The target is the UPF0125 protein PD_1376 from Xylella fastidiosa.

Target sequence: MLIAWPDRVHCCEIMLQEGARVVDAVEMAALNGIEQAVGYAVFGVLVTSDHVLNDGDRVELLRPLLIDPKEARRRRAVSA

Starting minibinder sequence: HFSLKGVKNGAQLMNAIMDIGEAAQAEFERLFANPESDEDLANIDRLIDLMEEISDIFDEILSIGPLSPKEFARFKKKMQKVADSVNAIL

Predicted complex (target, then binder):
Amino acid sequence: MLIAWPDRVHCCEIMLQEGARVVDAVEMAALNGIEQAVGYAVFGVLVTSDHVLNDGDRVELLRPLLIDPKEARRRRAVSA
Amino acid sequence: HFSLKGVKNGAQLMNAIMDIGEAAQAEFERLFANPESDEDLANIDRLIDLMEEISDIFDEILSIGPLSPKEFARFKKKMQKVADSVNAIL
Repeated sequence: MLIAWPDRVHCCEIMLQEGARVVDAVEMAALNGIEQAVGYAVFGVLVTSDHVLNDGDRVELLRPLLIDPKEARRRRAVSA
Repeated sequence: HFSLKGVKNGAQLMNAIMDIGEAAQAEFERLFANPESDEDLANIDRLIDLMEEISDIFDEILSIGPLSPKEFARFKKKMQKVADSVNAIL
């Protein structure tokens, strides 16, 4: 089992029992210091944490969207 | 410039959305720090609106999870229009 951010430097190989789900892989990755994600994909297909994994599956972690349009609008209004 | 042409699955779509959103935020910050014209002020306001739309699309996709082919095509088309608008400012 391989869990990865979009960057190979943040890859982690995990051994799981047969029938394990994405949530199980993420819990094991957290024990290895992998930070939490906002979503998941397997081979590019978006999945939920309940998705059942097969041997050799690669779980991609989705990072949060780091934009704040509400703050940007607030700043714009103050500078007016 | 951003293109959705090579985007073929949900993960690639989400990564493209993140890239476009971050670029819009960066251009907002650049213009907001030193606006030099009325066009700059207009572009600041356009970028704020685009960032709101980007955030809404991102959250909507996350709430669905697995996308049907029809949903994928719809979000990809919607994001292509957003990308075109961001590209026009950059």

All structures and binding effects described here are computed, not measured.

Q: What does E22→F/P66→I do to the starting binder?

A: Predicted affinity is about the same, so the starting design remains the current lead. In helix 1, binder E22 gives up its salt bridge to target R63 for a ring that only grazes target I67, and binder D19 loses its bridge to R63 too. Binder loop residue 66 shifts from target V47 to T48.

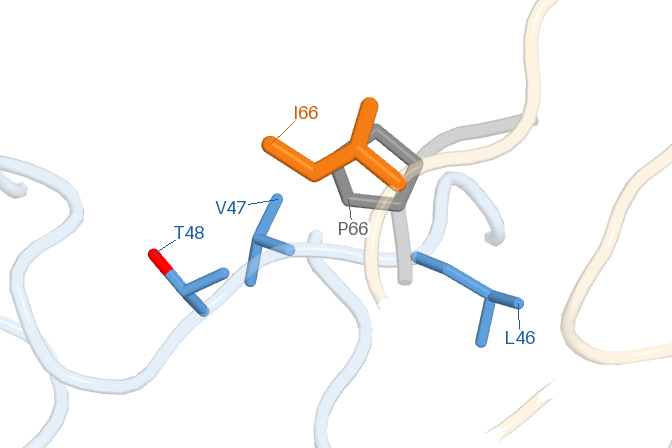
Binder P66→I, with the old side chain in gray, the new one in orange and target L46, V47 and T48 in blue. Only one of the repeated predictions is pictured each time, with dashes for its possible hydrogen bonds; only those that persist from model to model count as bonds in the text.

Q: How does I48→E, in the binder's second helix, fare?

A: It brings a large predicted loss and is dropped. Binder I48 nestles against target A72, R73 and R76, whereas the mutant cannot be placed reliably. The site probably needs a nonpolar group against the alanine and the arginines' hydrocarbon stems, despite the positive charges nearby.

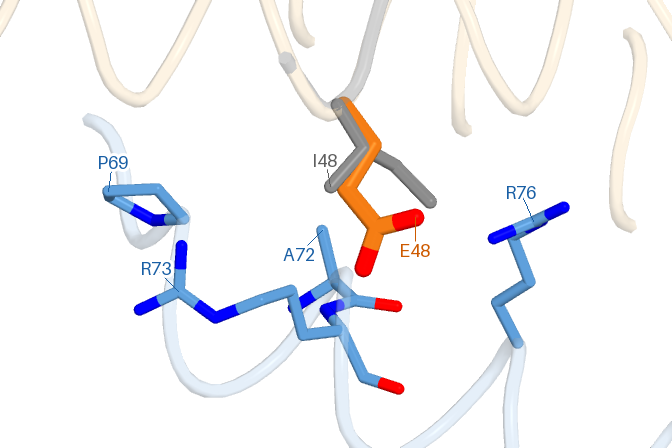
Binder I48→E beside target P69, A72, R73 and R76.

Q: What about Q25→F/P66→Y?

A: Modelled binding hardly changes, and neither swap is kept. In helix 1, binder F25 still meets target I67 but cannot make glutamine's hydrogen bond to the backbone of target D68. Binder Y66 lies against target V45 instead of V47. Elsewhere, binder F28 gains contact with target R75, while the salt bridges to target R63 disappear.

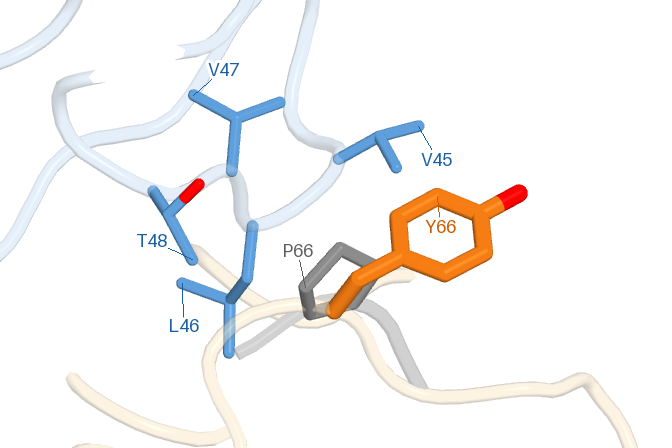
Binder P66→Y near target V45, L46, V47 and T48.

Q: And P66→Y alone?

A: It is predicted to be harmless but no help, so the current lead stands. The tyrosine retains proline's contact with target V47, reaches target T48 and hydrogen-bonds to target H51. Losses elsewhere, including the bridge from binder D19 to target R63, may offset these additions.

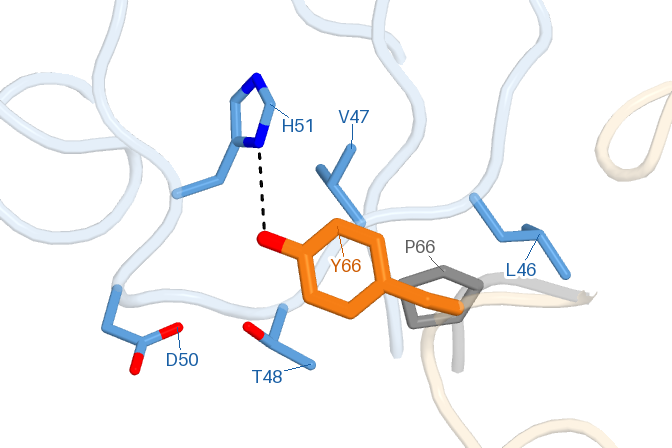
Binder P66→Y with target V47, T48 and H51.

Q: What happens with D45→W in helix 2?

A: Predicted affinity stays level, and the swap is set aside. Binder D45 forms a salt bridge with target R76, while tryptophan leans against the same arginine, which binder I44 now touches too. R76 seems to accept either a charged or an aromatic partner here.

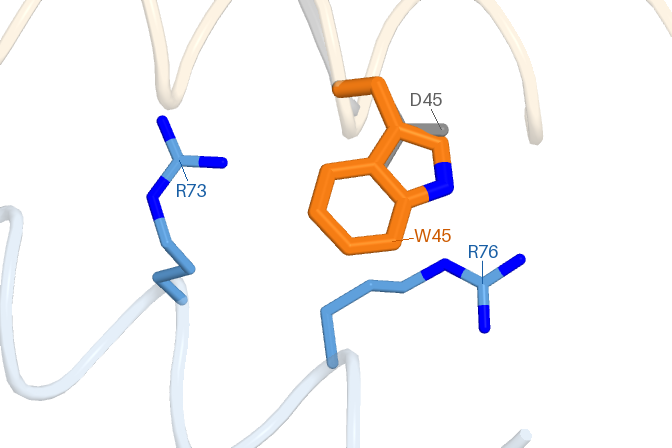
Binder D45→W next to target R73 and R76.

Q: What follows from G10→K, at the start of helix 1?

A: The modelled interaction gets far weaker, so glycine stays. Binder G10 makes a backbone-to-backbone hydrogen bond with target G44, and with lysine no dependable binding arrangement emerges. Such a close approach of main chains may leave no room for a long side chain.

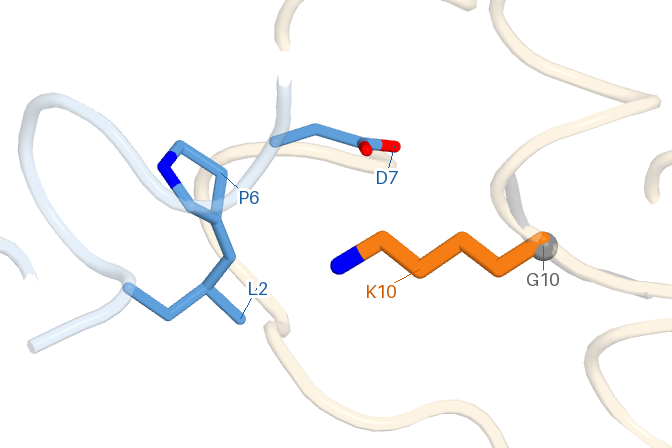
Binder G10→K, with the old binder laid onto the new pose, near target L2, P6 and D7.

Q: How does A11→V/S55→M compare?

A: The pair is predicted to impair binding and is discarded. In helix 1, binder V11 preserves alanine's backbone hydrogen bond to target G44, but binder N9 loses touch with that glycine. In helix 2, binder M55 rests on target I67 and P69, which serine only brushed. Crowding at either site could be responsible, and this mutant cannot tell them apart.

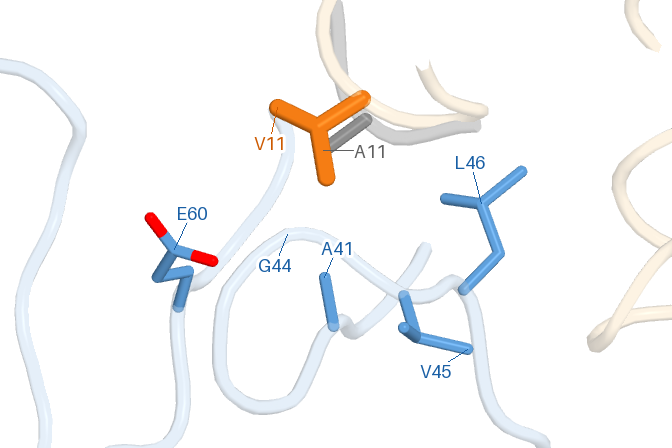
Binder A11→V among target A41, G44, V45, L46 and E60.

Q: What is the effect of G65→E, in the loop after helix 2?

A: There is no real predicted gain or loss, and the current lead is unchanged. Glycine skims target L46, whereas glutamate reaches target T48 without forming a salt bridge. Binder N15 picks up target P6, while binder D19 and E22 let go of target R63.

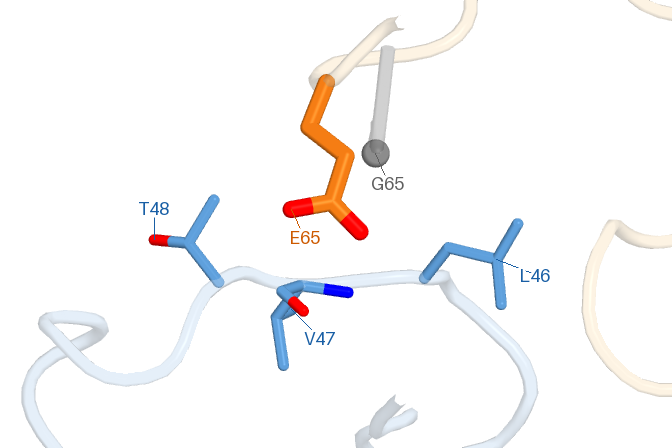
Binder G65→E alongside target L46, V47 and T48.

Q: What does M18→V do in helix 1?

A: Predicted affinity is higher, and this mutant becomes the current lead. Methionine touches target R63 and L65, and valine retains only R63. However, binder N15 now hydrogen-bonds to R63 and binder I54 takes up L65, although binder E22 loses its salt bridge. The benefit may come from this resettling of neighbors more than from valine's own contact.

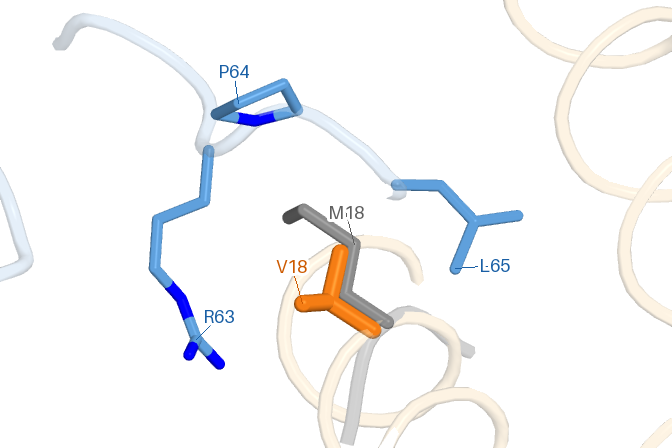
Binder M18→V facing target R63, P64 and L65.

Q: What about N34→G, in the loop between helices 1 and 2?

A: The swap is predicted to be neutral and is not carried forward. Neither residue has a lasting contact with the target. Some contacts fade elsewhere, including the hydrogen bond from binder Q25 to target D68, at no evident cost.

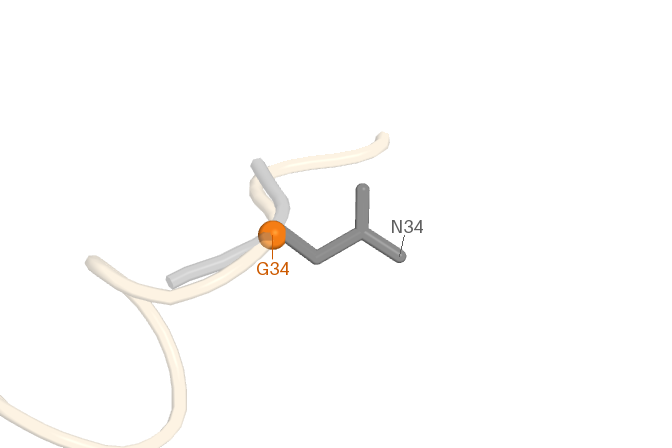
Binder N34→G, with no target residue close enough to be drawn.

Q: How does F32→L/L41→E turn out?

A: Predicted affinity is lower, so the current lead holds. In helix 1, binder L32 keeps phenylalanine's contacts with target R75 and R76 but not S79. In helix 2, binder E41 forms a salt bridge and a hydrogen bond with R76, which L41 scarcely reached. Farther away, binder Q25 loses its hydrogen bond to target D68, and binder L67 leaves target L46. These losses may outweigh the new bonds, but neither swap can be blamed alone.

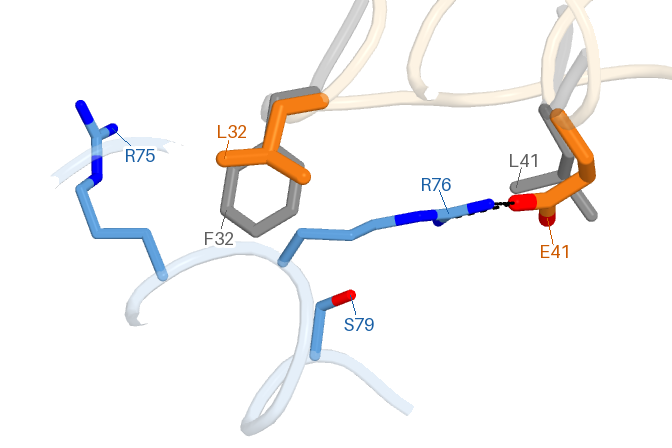
Binder F32→L/L41→E with target R75, R76 and S79.

Q: What comes of M51→I/P66→Y?

A: The result is a predicted loss, and both swaps are left behind. In helix 2, binder I51 touches target I67 and P69 as methionine did, while binder residue 66 moves from target L46 and V47 to V45. Binder I54 also parts from target L65. Since P66→Y alone was predicted to be harmless in the starting design, suspicion falls on the branched isoleucine, though its own contacts offer no explanation.

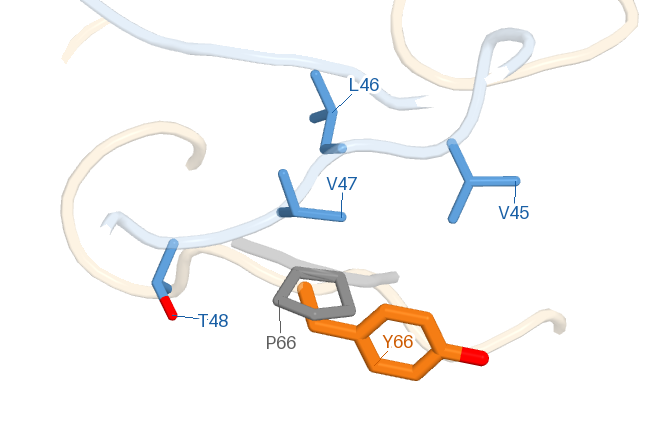
Binder P66→Y beside target V45, L46, V47 and T48.

Q: What does V18→W/F32→D do?

A: The modelled interaction gets stronger, making this mutant the current lead. Where valine met only target R63, binder W18 spreads across target R63, L65 and L66, and its ring NH can donate the new hydrogen bond to the backbone of target P64. Binder D32 replaces aromatic contact with salt bridges to target R75 and R76, and binder N15 gains a hydrogen bond to target E60. Both swaps look chemically suited to their sites, so the credit cannot be divided.

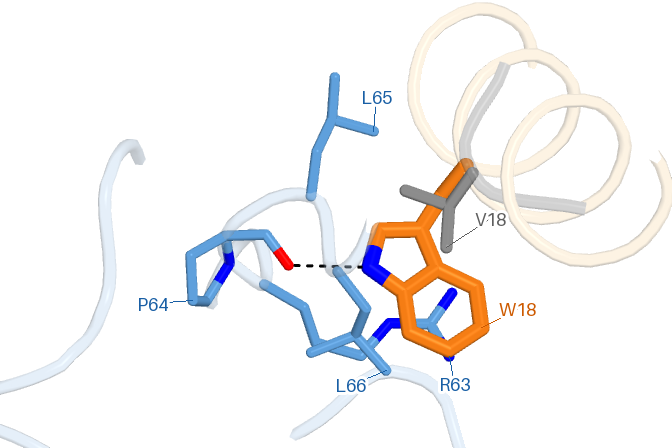
Binder V18→W against target R63, P64, L65 and L66.

Q: What happens with D32→L?

A: It is predicted to improve binding slightly and joins the current lead. Leucine gives up the salt bridges to target R75 and R76 and lies against those residues instead, presumably along their nonpolar stems. A negative charge thus appears unnecessary here, hinting that W18 mattered in the previous mutant.

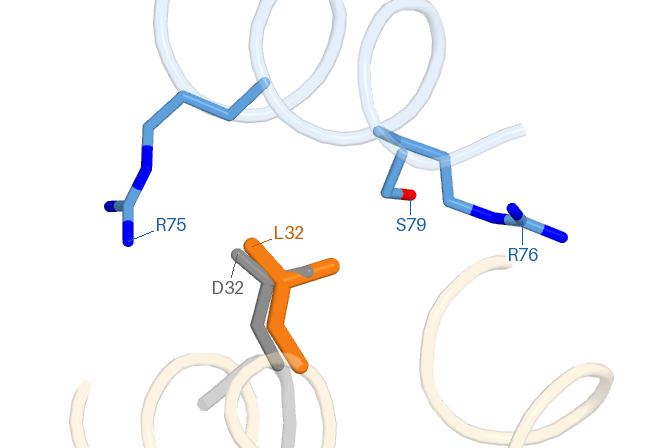
Binder D32→L near target R75, R76 and S79.

Q: And N9→S, in the loop before helix 1?

A: Predicted affinity barely moves, so asparagine stays. Serine maintains the contact with target G44 and adds a hydrogen bond to its backbone, while binder I44 and M51 slip away from target R76 and P69, respectively. The new bond may do little more than replace one to water.

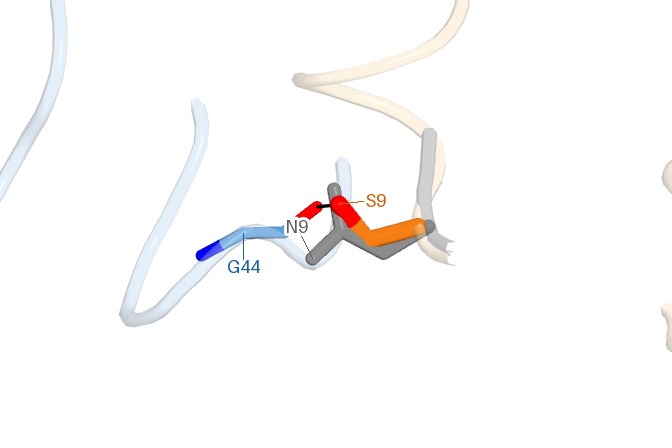
Binder N9→S next to target G44.

The best design overall carries M18→W/F32→L relative to the start. Its predicted affinity is far higher, and its interface is modelled with confidence.

Final sequence: HFSLKGVKNGAQLMNAIWDIGEAAQAEFERLLANPESDEDLANIDRLIDLMEEISDIFDEILSIGPLSPKEFARFKKKMQKVADSVNAIL

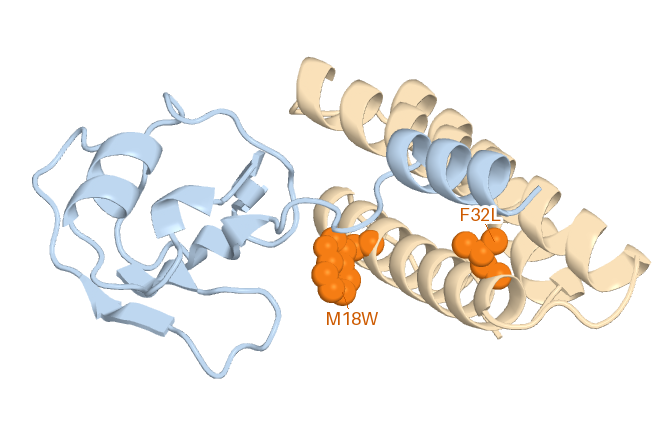
The whole final complex, with the target in pale blue, the binder in pale orange and the changed binder side chains, W18 and L32, as orange spheres.

Q: What does this target want from a binder?

A: The predictions favor a close backbone approach to target G44 through small residues, binder G10 and A11. Along target R63 to L66, they favor tryptophan at binder position 18, with binder N15 hydrogen-bonding to target E60 and R63. Nonpolar binder M14, F58, L62 and L67 cover the patch formed by target V38, L46, L62 and L65, while binder M51 and I54 meet target I67. At the target's arginine-rich helix, the favored arrangement combines hydrophobic binder I48 and L32 with acidic binder E29, D45 and D49, which pair with target R75, R76 and R73, respectively.

The predictions argue most strongly against lysine at binder position 10 and glutamate at 48, and also against A11→V/S55→M, F32→L/L41→E and M51→I/P66→Y as pairs. Extra contacts from binder loop positions 9, 65 and 66 bring no predicted gain, and salt bridges to target R63 appear dispensable.